# Substitutions in an antibody Fv directed at YfcL

The target is the YfcL protein of Marinomonas primoryensis: MTITFAERADQLCDRLREMEHHAEEGDQLFYCAYLLGLLGLHSGTEGEGQKVFDNAFTTILQETLEVEGVMESDQENITALWETICKKEIS

The starting Fv, with its heavy (H:) and light (L:) chains each numbered sequentially: VH: EVQLVESGGGLIQPGGSLRLSCVVSGFTFGLYMMSWIRQAPGKGLEWVSVIIHGDRAYYADSVKGRFTISRDSSQNTLYLQMNSLRAEDTAVYYCARYFHTFAAWGQGTLVTVSS VL: DIQMTQSPSPLSASVGDRVTITCQASQDISDRLNWYQQKPGKAPKLLIHDATSLQAGVPSRFSGSGSGTDFTFTISSLQPEDIATYYCQQSYNFTITFGGGTKVEIK

Structure prediction before any mutation:
């Protein structure tokens, strides 16, 4: 059973929306909004496999943060949030 | 290299409408939050609106229901539709890129609401 | 909405003076407070982000401190080119607010 890239993107967005709804700090709201936007831009990509999607998106995220000149502290926090919603599991 | 250029300001009567535009370059438009900030003559800065990813928008209470922020990423353009204009809306309107800070601003466009 | 109270306003000082401007938030905003300089006819310029971090290219005589509700902006030795209005701005949530501004003049 293989999740499509579109299904994985939707799953990750749902996790982000839940975290956004329960956010106690303004920073988490900003970081959720950033990742939701970036996932939305790349959700139309064809392909299958959770690990394949997550690895490809991790590369996109890192490149985007560098090219756009996002402040180092924000880069660290956005990356940590991305890792949290991925629930990095070996299965 | 980051550039923001506002246009569409002018003289309008109370109750009228204007649409402001902000053409941007030098960054990935769809990823950043974009905002309008205004400054009445001789007064301080007042935040007006922000648009974030998914085209969700937030507004200052003073403009809620009258102003609409939007964008067209294919044209790298941010908009502010201003309806039911009042004299107190007279200001220089700045567009700015927003991510916790307003590090990049346009030079502003003047809107004058007077009968 | 988070209210930002800025003082003093206005402020007169001599060249070489240490200038201090304060900003008080109506609630805890952590370190999510920025400082801007605005000269007449110009767009504001970001000087300090996240309470204490100096923006690249900004002279070291500018500094910021504080967290929570009380924040301070300091010019260690006022220069003639520092005549401007200074604003604080909270970035804690999406309903963004600015302080009322502090106009710094040479006496």
């Amino acid at each position: 059973m293989t999740i499509t890239f579109a299904e994985r993107a939707d799953q990750l967005c749902d996790r982000l929306r839940e975290m956004e709804h329960h956010a106690e700090e303004g920073d988490q709201l900003f970081y959720c909004a950033y990742l939701l936007g970036l996932l939305g831009l790349h959700s139309g990509t064809e392909g299958e496999g959770q690990k394949v999607f997550d690895n490809a998106f991790t590369t996109i995220l890192q490149e985007t943060l560098e090219v756009e000149g996002v402040m180092e502290s924000d880069q660290e926090n956005i990356t940590a949030l991305w890792e949290t919603i991925c629930k990095k599991e070996i299965s | 290299e980051v550039q923001l250029v506002e246009s569409g300001g002018g003289l309008i009567q109370p109750g009228g409408s204007l649409r402001l535009s902000c053409v941007v370059s030098g960054f990935t438009f769809g990823l950043y939050m974009m905002s309008w900030i205004r400054q009445a003559p001789g007064k301080g800065l007042e935040w007006v609106s922000v648009i974030i990813h998914g085209d969700r928008a937030y507004y200052a209470d003073s403009v809620k229901g009258r102003f609409t922020i939007s964008r067209d990423s294919s044209q790298n353009t941010l908009y502010l539709q201003m309806n039911s204009l009042r004299a107190e809306d007279t200001a220089v309107y700045y567009c700015a890129r927003y991510f916790h800070t307003f590090a990049a601003w346009g030079q502003g466009t003047l809107v004058t609401v007077s009968s | 909405d988070i209210q930002m109270t800025q003082s003093p306003s206005p402020l007169s000082a001599s060249v070489g003076d240490r200038v201090t401007i304060t900003c008080q938030a109506s609630q805890d905003i952590s370190d999510r407070l920025n400082w801007y300089q605005q000269k007449p006819g110009k767009a504001p310029k970001l000087l300090i982000h996240d309470a204490t971090s100096l923006q690249a290219g900004v002279p070291s005589r500018f500094s910021g401190s504080g967290s929570g509700t009380d924040f301070t902006f300091t010019i260690s030795s006022l220069q003639p080119e520092d005549i401007a209005t200074y604003y604080c701005q909270q970035s804690y949530n999406f309903t963004i607010t600015f302080g009322g501004g502090t106009k710094v003049e040479i006496k």

All structures and binding changes described here are computational predictions, not experimental observations.

## H:G30Q/H:Y58E/H:H100G

This triple substitution is predicted to diminish binding greatly. In the starting design, H:H100 of CDR-H3 rests against target D27 and F30, while H:G30 (CDR-H1) and H:Y58 (CDR-H2) make no lasting contact. The variant cannot be placed reliably on the target. Removing the histidine side chain and loosening its loop may be responsible, as may adding a negative charge near an acidic surface.

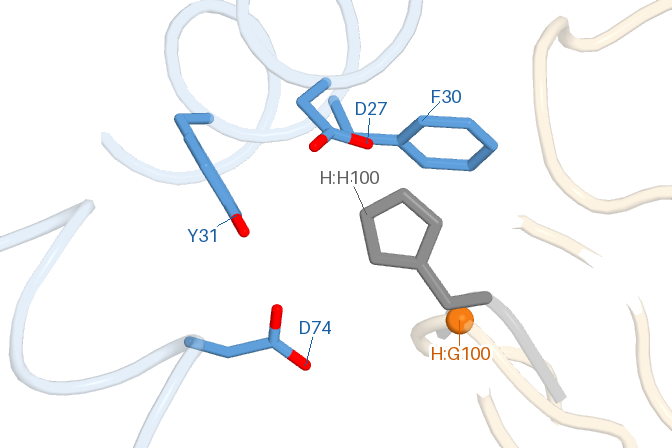
H:H100G is overlaid on the starting pose near target D27, F30, Y31 and D74, with the old side chain gray, the new residue orange and the target residues blue. Only one of the repeated predictions is pictured each time, with dashes for its possible hydrogen bonds; only those that persist from model to model count as bonds in the text.

## H:Y32F

H:Y32F is predicted to be tolerated, without gain, so the starting design remains the incumbent. The CDR-H1 tyrosine lies against target E68 and hydrogen-bonds to its backbone; phenylalanine keeps only the packing. Elsewhere, L:Y92 gains a hydrogen bond to the backbone of target E24, and H:H100 stops packing against target D27. The hydroxyl appears dispensable.

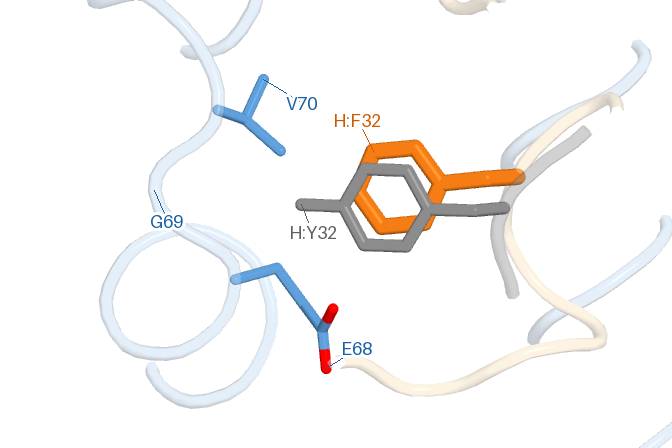
H:Y32F is shown beside target E68, G69 and V70.

## L:F94T

Predicted binding is reduced by L:F94T. The CDR-L3 phenylalanine covers target L29 and F30, and the threonine variant has no dependable modelled position. A small, polar side chain probably shields this hydrophobic patch less well than an aromatic ring.

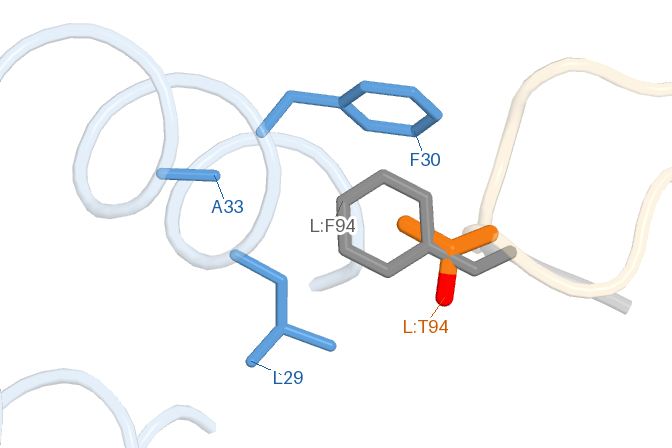
L:F94T is superimposed on the starting pose with target L29, F30 and A33.

## H:R56E/H:Y98K/H:F99W

This combination is computed to be unfavorable. In the incumbent, H:R56 of CDR-H2 forms a salt bridge with target E20. In CDR-H3, H:Y98 meets target F30, and H:F99 sits among target Y31, Y34, D74 and I78. The new contacts are uncertain, but charge reversal, a lysine against a nonpolar surface and a bulkier ring could each contribute.

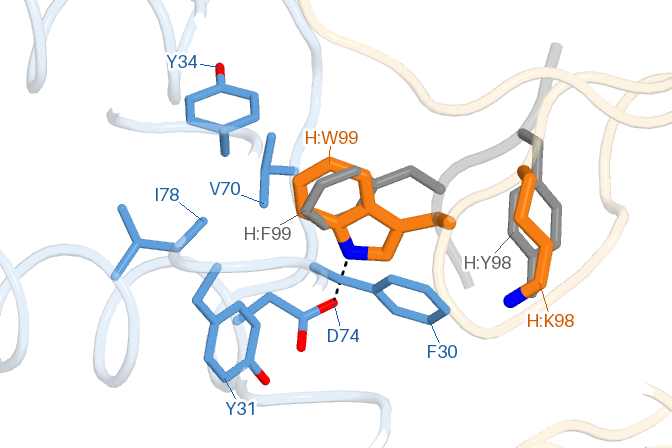
H:F99W and H:Y98K appear with target F30, Y31, Y34, V70, D74 and I78.

## H:T101H/L:Y92F

With H:T101H/L:Y92F, predicted binding is essentially unchanged, and the pair is not adopted. H:101 in CDR-H3 only grazes target M71, whether as threonine or histidine. L:Y92 in CDR-L3 brushes target E24 through D27 and F30, and phenylalanine retains faint contact with E25 and G26. Such marginal contacts seem to matter little here, even though H:F99 also loses its packing against target I78.

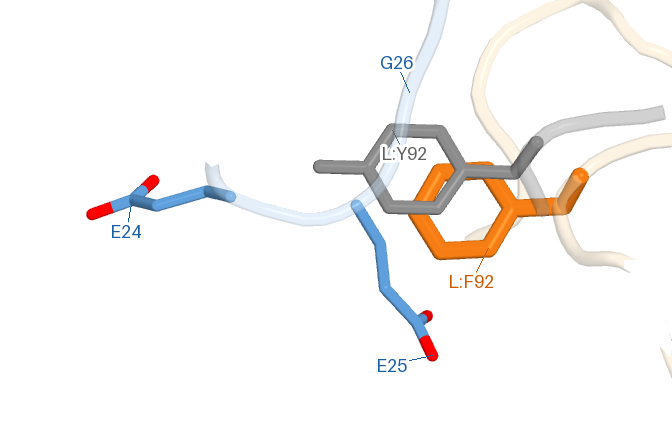
L:Y92F is shown alongside target E24, E25 and G26.

## L:R32K

L:R32K is computed to be neutral, and the incumbent stands. The CDR-L1 arginine forms salt bridges with target D27 and D74 and a hydrogen bond with Y31. The shorter lysine keeps only the packing and salt bridge at D27. H:H100 trades its packing on target D27 for a hydrogen bond to D74, which may compensate, while L:D50 comes close to the like-charged target D27.

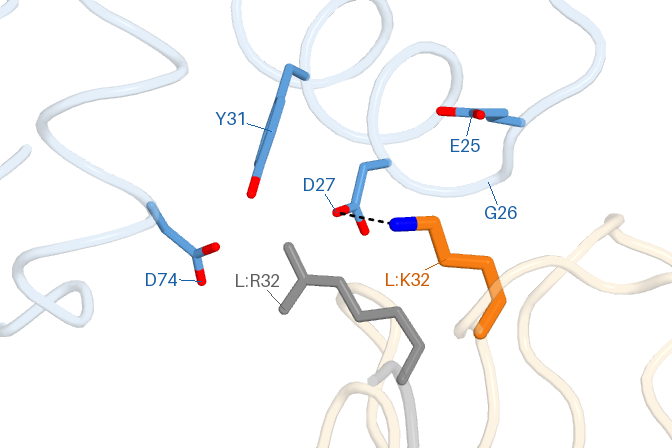
L:R32K is drawn with target E25, G26, D27, Y31 and D74.

## H:H100R

H:H100R is predicted to boost binding, and this variant becomes the incumbent. Where histidine only packs against target D27 and F30, arginine keeps the F30 contact and forms salt bridges with D27 and D74. Its long, positively charged side chain appears well suited to an aromatic surface flanked by acids. Nearby, H:L31 replaces H:Y32 in packing against target E68, and H:F99 draws away from target I78.

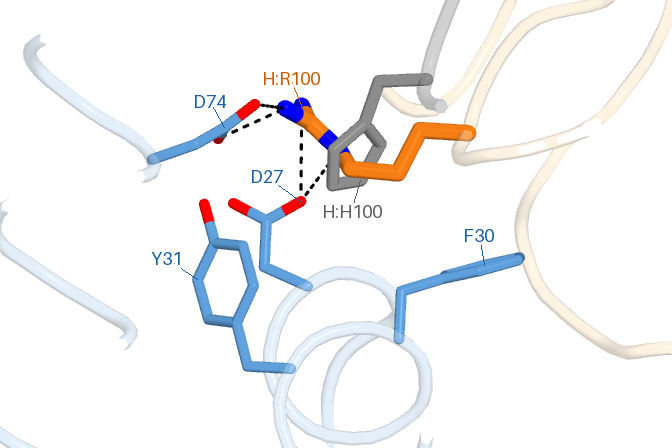
H:H100R is shown among target D27, F30, Y31 and D74.

## H:F99Y/H:R100Q/L:R32P

Together these substitutions are predicted to be severely damaging. No trustworthy complex emerges, so the explanation rests on the incumbent. Glutamine and proline remove the charges with which H:R100 engages target D27 and D74 and L:R32 engages D27. Proline may also distort CDR-L1, and tyrosine adds a hydroxyl where H:F99 meets target F30, Y31 and Y34. Their separate costs are unknown.

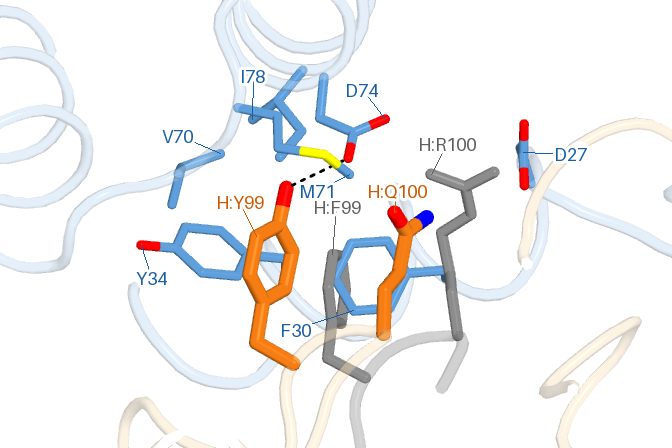
H:F99Y and H:R100Q appear with target residues including D27, F30, Y34 and D74.

## H:H53D/H:F99G

This pair is predicted to diminish binding. H:H53 in CDR-H2 hydrogen-bonds to target E20 and lies against A33 and L36; aspartate would bring a like charge toward E20. Glycine at H:99 removes the ring that contacts target F30, Y31 and Y34. Lost aromatic packing is a plausible cause, although the variant's placement is uncertain and neither substitution is tested alone.

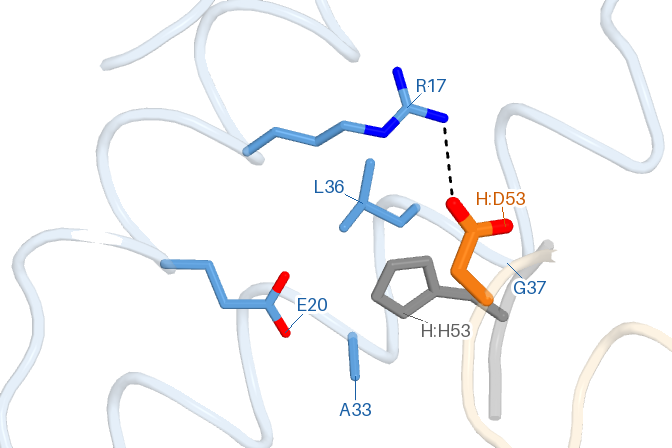
H:H53D is shown near target R17, E20, A33, L36 and G37.

## H:H53D/H:R56Y/H:F99G

Predicted binding is again reduced relative to the incumbent. Besides the preceding changes, this variant gives up the salt bridge from H:R56 to target E20, and it too lacks a well-defined binding mode. Whatever tyrosine offers at H:56 does not make up for the other substitutions.

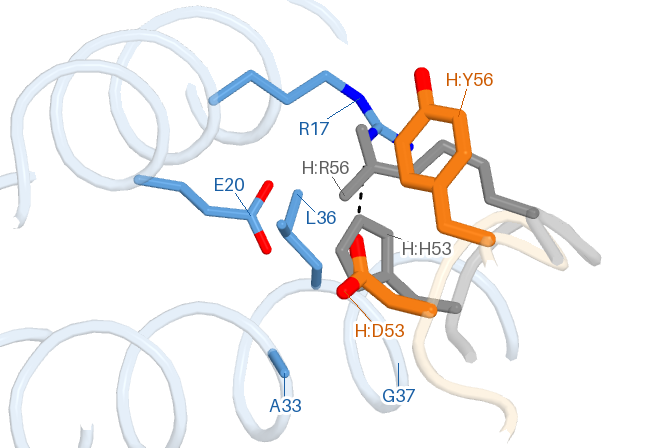
H:H53D and H:R56Y are drawn with target R17, E20, A33, L36 and G37.

## H:R56Y/H:Y58K

H:R56Y/H:Y58K is predicted to be advantageous, and both CDR-H2 substitutions are carried forward. The salt bridge from H:56 to target E20 gives way to a glancing tyrosine contact, and H:58 has no steady partner before or after. H:H53 gains packing against target E20, and H:Y32 regains it against target E68. These small shifts do not clearly explain the gain, but the original salt bridge is evidently expendable.

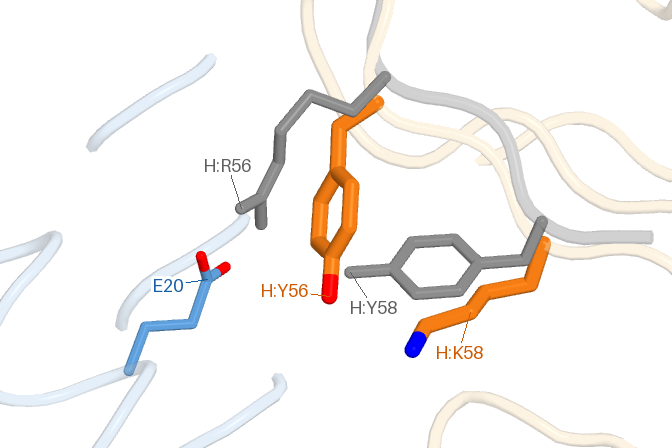
H:R56Y and H:Y58K are shown with target E20.

## H:Y98I/H:F99W/H:R100L

This remodelling of CDR-H3 is computed to be strongly unfavorable. Isoleucine removes the ring resting on target F30, tryptophan enlarges the one contacting F30, Y31 and Y34, and leucine cannot form salt bridges with D27 and D74. The new contacts cannot be assigned with confidence, but hydrophobicity alone seems a poor substitute for matching shape and charge.

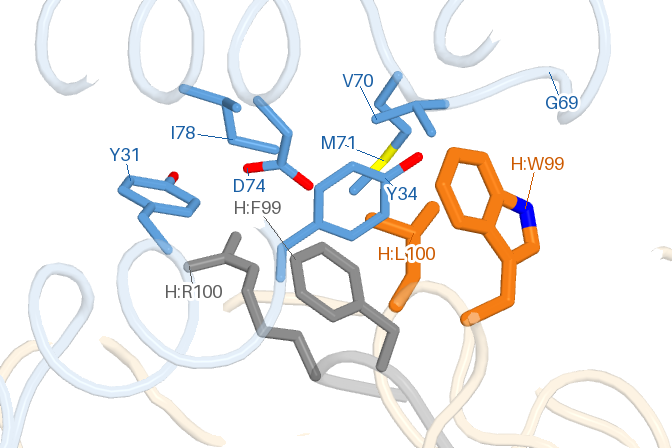
H:F99W and H:R100L are overlaid on the incumbent's pose near target residues including Y31, Y34, M71, D74 and I78.

## H:G30Q/H:H53D/L:N93S

Predicted binding is greatly improved by this combination, which becomes the incumbent. H:G30 scarcely reaches target G37, whereas glutamine packs against target L41. H:D53 gives up the histidine's hydrogen bond and packing and sits near the like-charged target E20. In CDR-L3, the faint contacts of L:N93 with target E25, L29 and F30 shrink to E25 alone with serine.

Around them, H:L31 gains packing against target G37, and H:M33 and H:I52 against target L29, while H:Y32 loses its hold on target E68. Broader nonpolar contact may outweigh the apparent repulsion, but no single substitution can be credited. Both H:G30Q and H:H53D also occur in earlier unfavorable variants, each time with a glycine substitution in CDR-H3, which casts suspicion on those glycines.

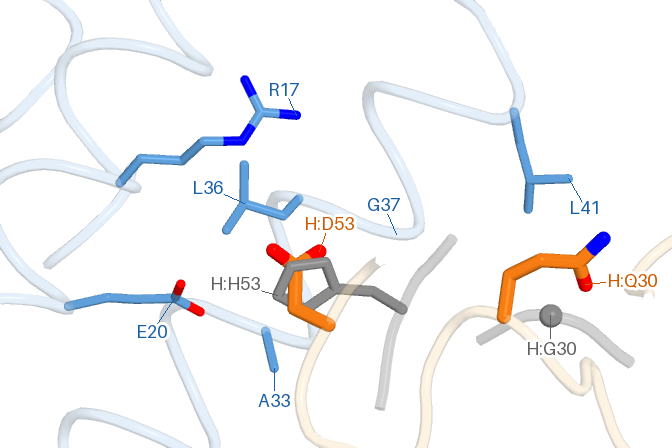
H:H53D and H:G30Q appear with target R17, E20, A33, L36, G37 and L41.

## H:D53L/L:Y92F/L:F94R

This variant is predicted to be damaging, although its new contacts look attractive. H:L53 removes the like-charge pairing with target E20 and packs against L36 and G37. L:R94 keeps contact with target L29 and adds packing, a salt bridge and a backbone hydrogen bond at E24, but no longer covers F30. L:F92 keeps its backbone hydrogen bond to target G26 while losing packing there.

H:I52 and H:Y56 also lose packing against target L29 and E20, respectively. Taken with L:F94T, the result suggests that the ring at L:94 is worth more than added polar contacts, though the other substitutions may share the cost.

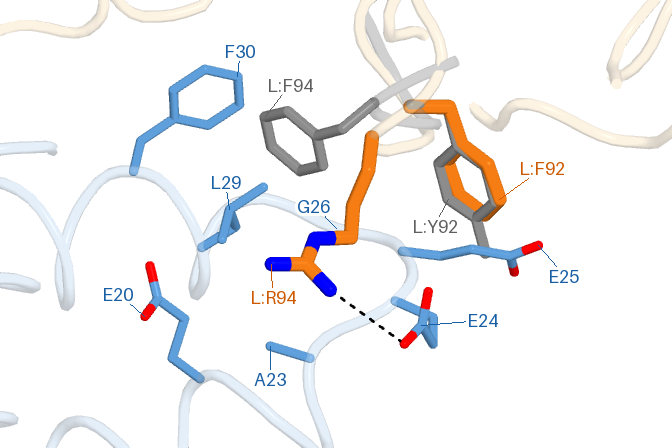
L:F94R and L:Y92F are shown with target residues including E24, E25, G26, L29 and F30.

## L:R32F

L:R32F is computed to be favorable and is retained. Arginine packs against target D27 and forms a salt bridge with it, whereas phenylalanine lies across G26 and D27. L:Y92 gains a hydrogen bond to target E25, and L:F94 gains packing against target E24, while H:R100 loses its own salt bridge to D27. Since lysine at L:32 is neutral in the starting design, a closer fit along this target loop may count for more than positive charge.

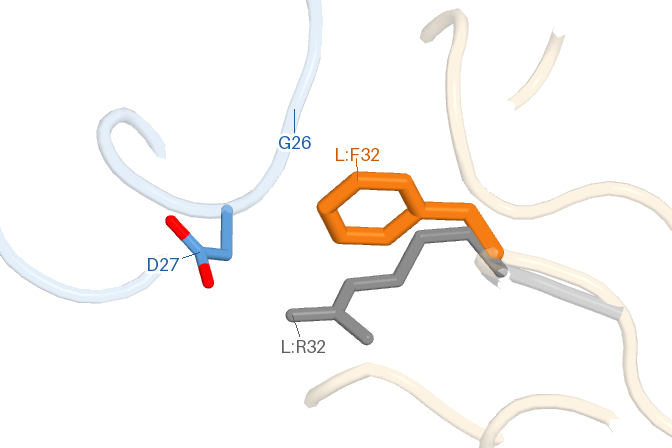
L:R32F is drawn beside target G26 and D27.

## The resulting design

The best design overall carries H:G30Q/H:H53D/H:R56Y/H:Y58K/H:H100R/L:R32F/L:N93S: VH: EVQLVESGGGLIQPGGSLRLSCVVSGFTFQLYMMSWIRQAPGKGLEWVSVIIDGDYAKYADSVKGRFTISRDSSQNTLYLQMNSLRAEDTAVYYCARYFRTFAAWGQGTLVTVSS VL: DIQMTQSPSPLSASVGDRVTITCQASQDISDFLNWYQQKPGKAPKLLIHDATSLQAGVPSRFSGSGSGTDFTFTISSLQPEDIATYYCQQSYSFTITFGGGTKVEIK

Its predicted binding is greatly improved over the start, and its interface is modelled with confidence. In this complex, H:Y56 packs against target E20 and L29 and hydrogen-bonds to E24, while H:K58 forms a salt bridge with E24. These contacts are not evident when the pair is first introduced.

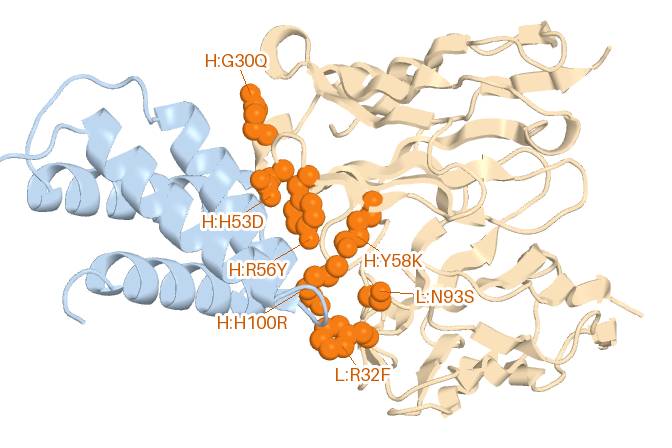
The whole complex shows the target in pale blue and the binder in pale orange, with side chains that differ from the start as orange spheres.

## What YfcL asks of a binder

The predictions favor aromatic cover over target L29, F30, Y31 and Y34, supplied by H:Y98, H:F99 and L:F94 and supported by H:M33 and H:I52. The clearest individual preferences are arginine at H:100, lying on target F30 and pairing with D74, and phenylalanine at L:32, against target G26 and D27.

At the rim, the favored design sets H:Q30 against target L41, H:L31 along the helix bearing target G37 and L38, and H:T28 and H:Y32 at target E68. H:Y56, H:K58 and L:Y92 meet the acidic stretch from target E20 to G26. The support for H:Q30, H:D53, H:Y56, H:K58 and L:S93 comes only from combinations.

The predictions disfavor replacing the ring at L:94 with a small polar or charged side chain. They also disfavor combinations that put glycine in CDR-H3, change the size of H:F99 or remove the charge of H:R100. Although the site is acidic, they do not favor adding salt bridges at the expense of aromatic packing around target F30.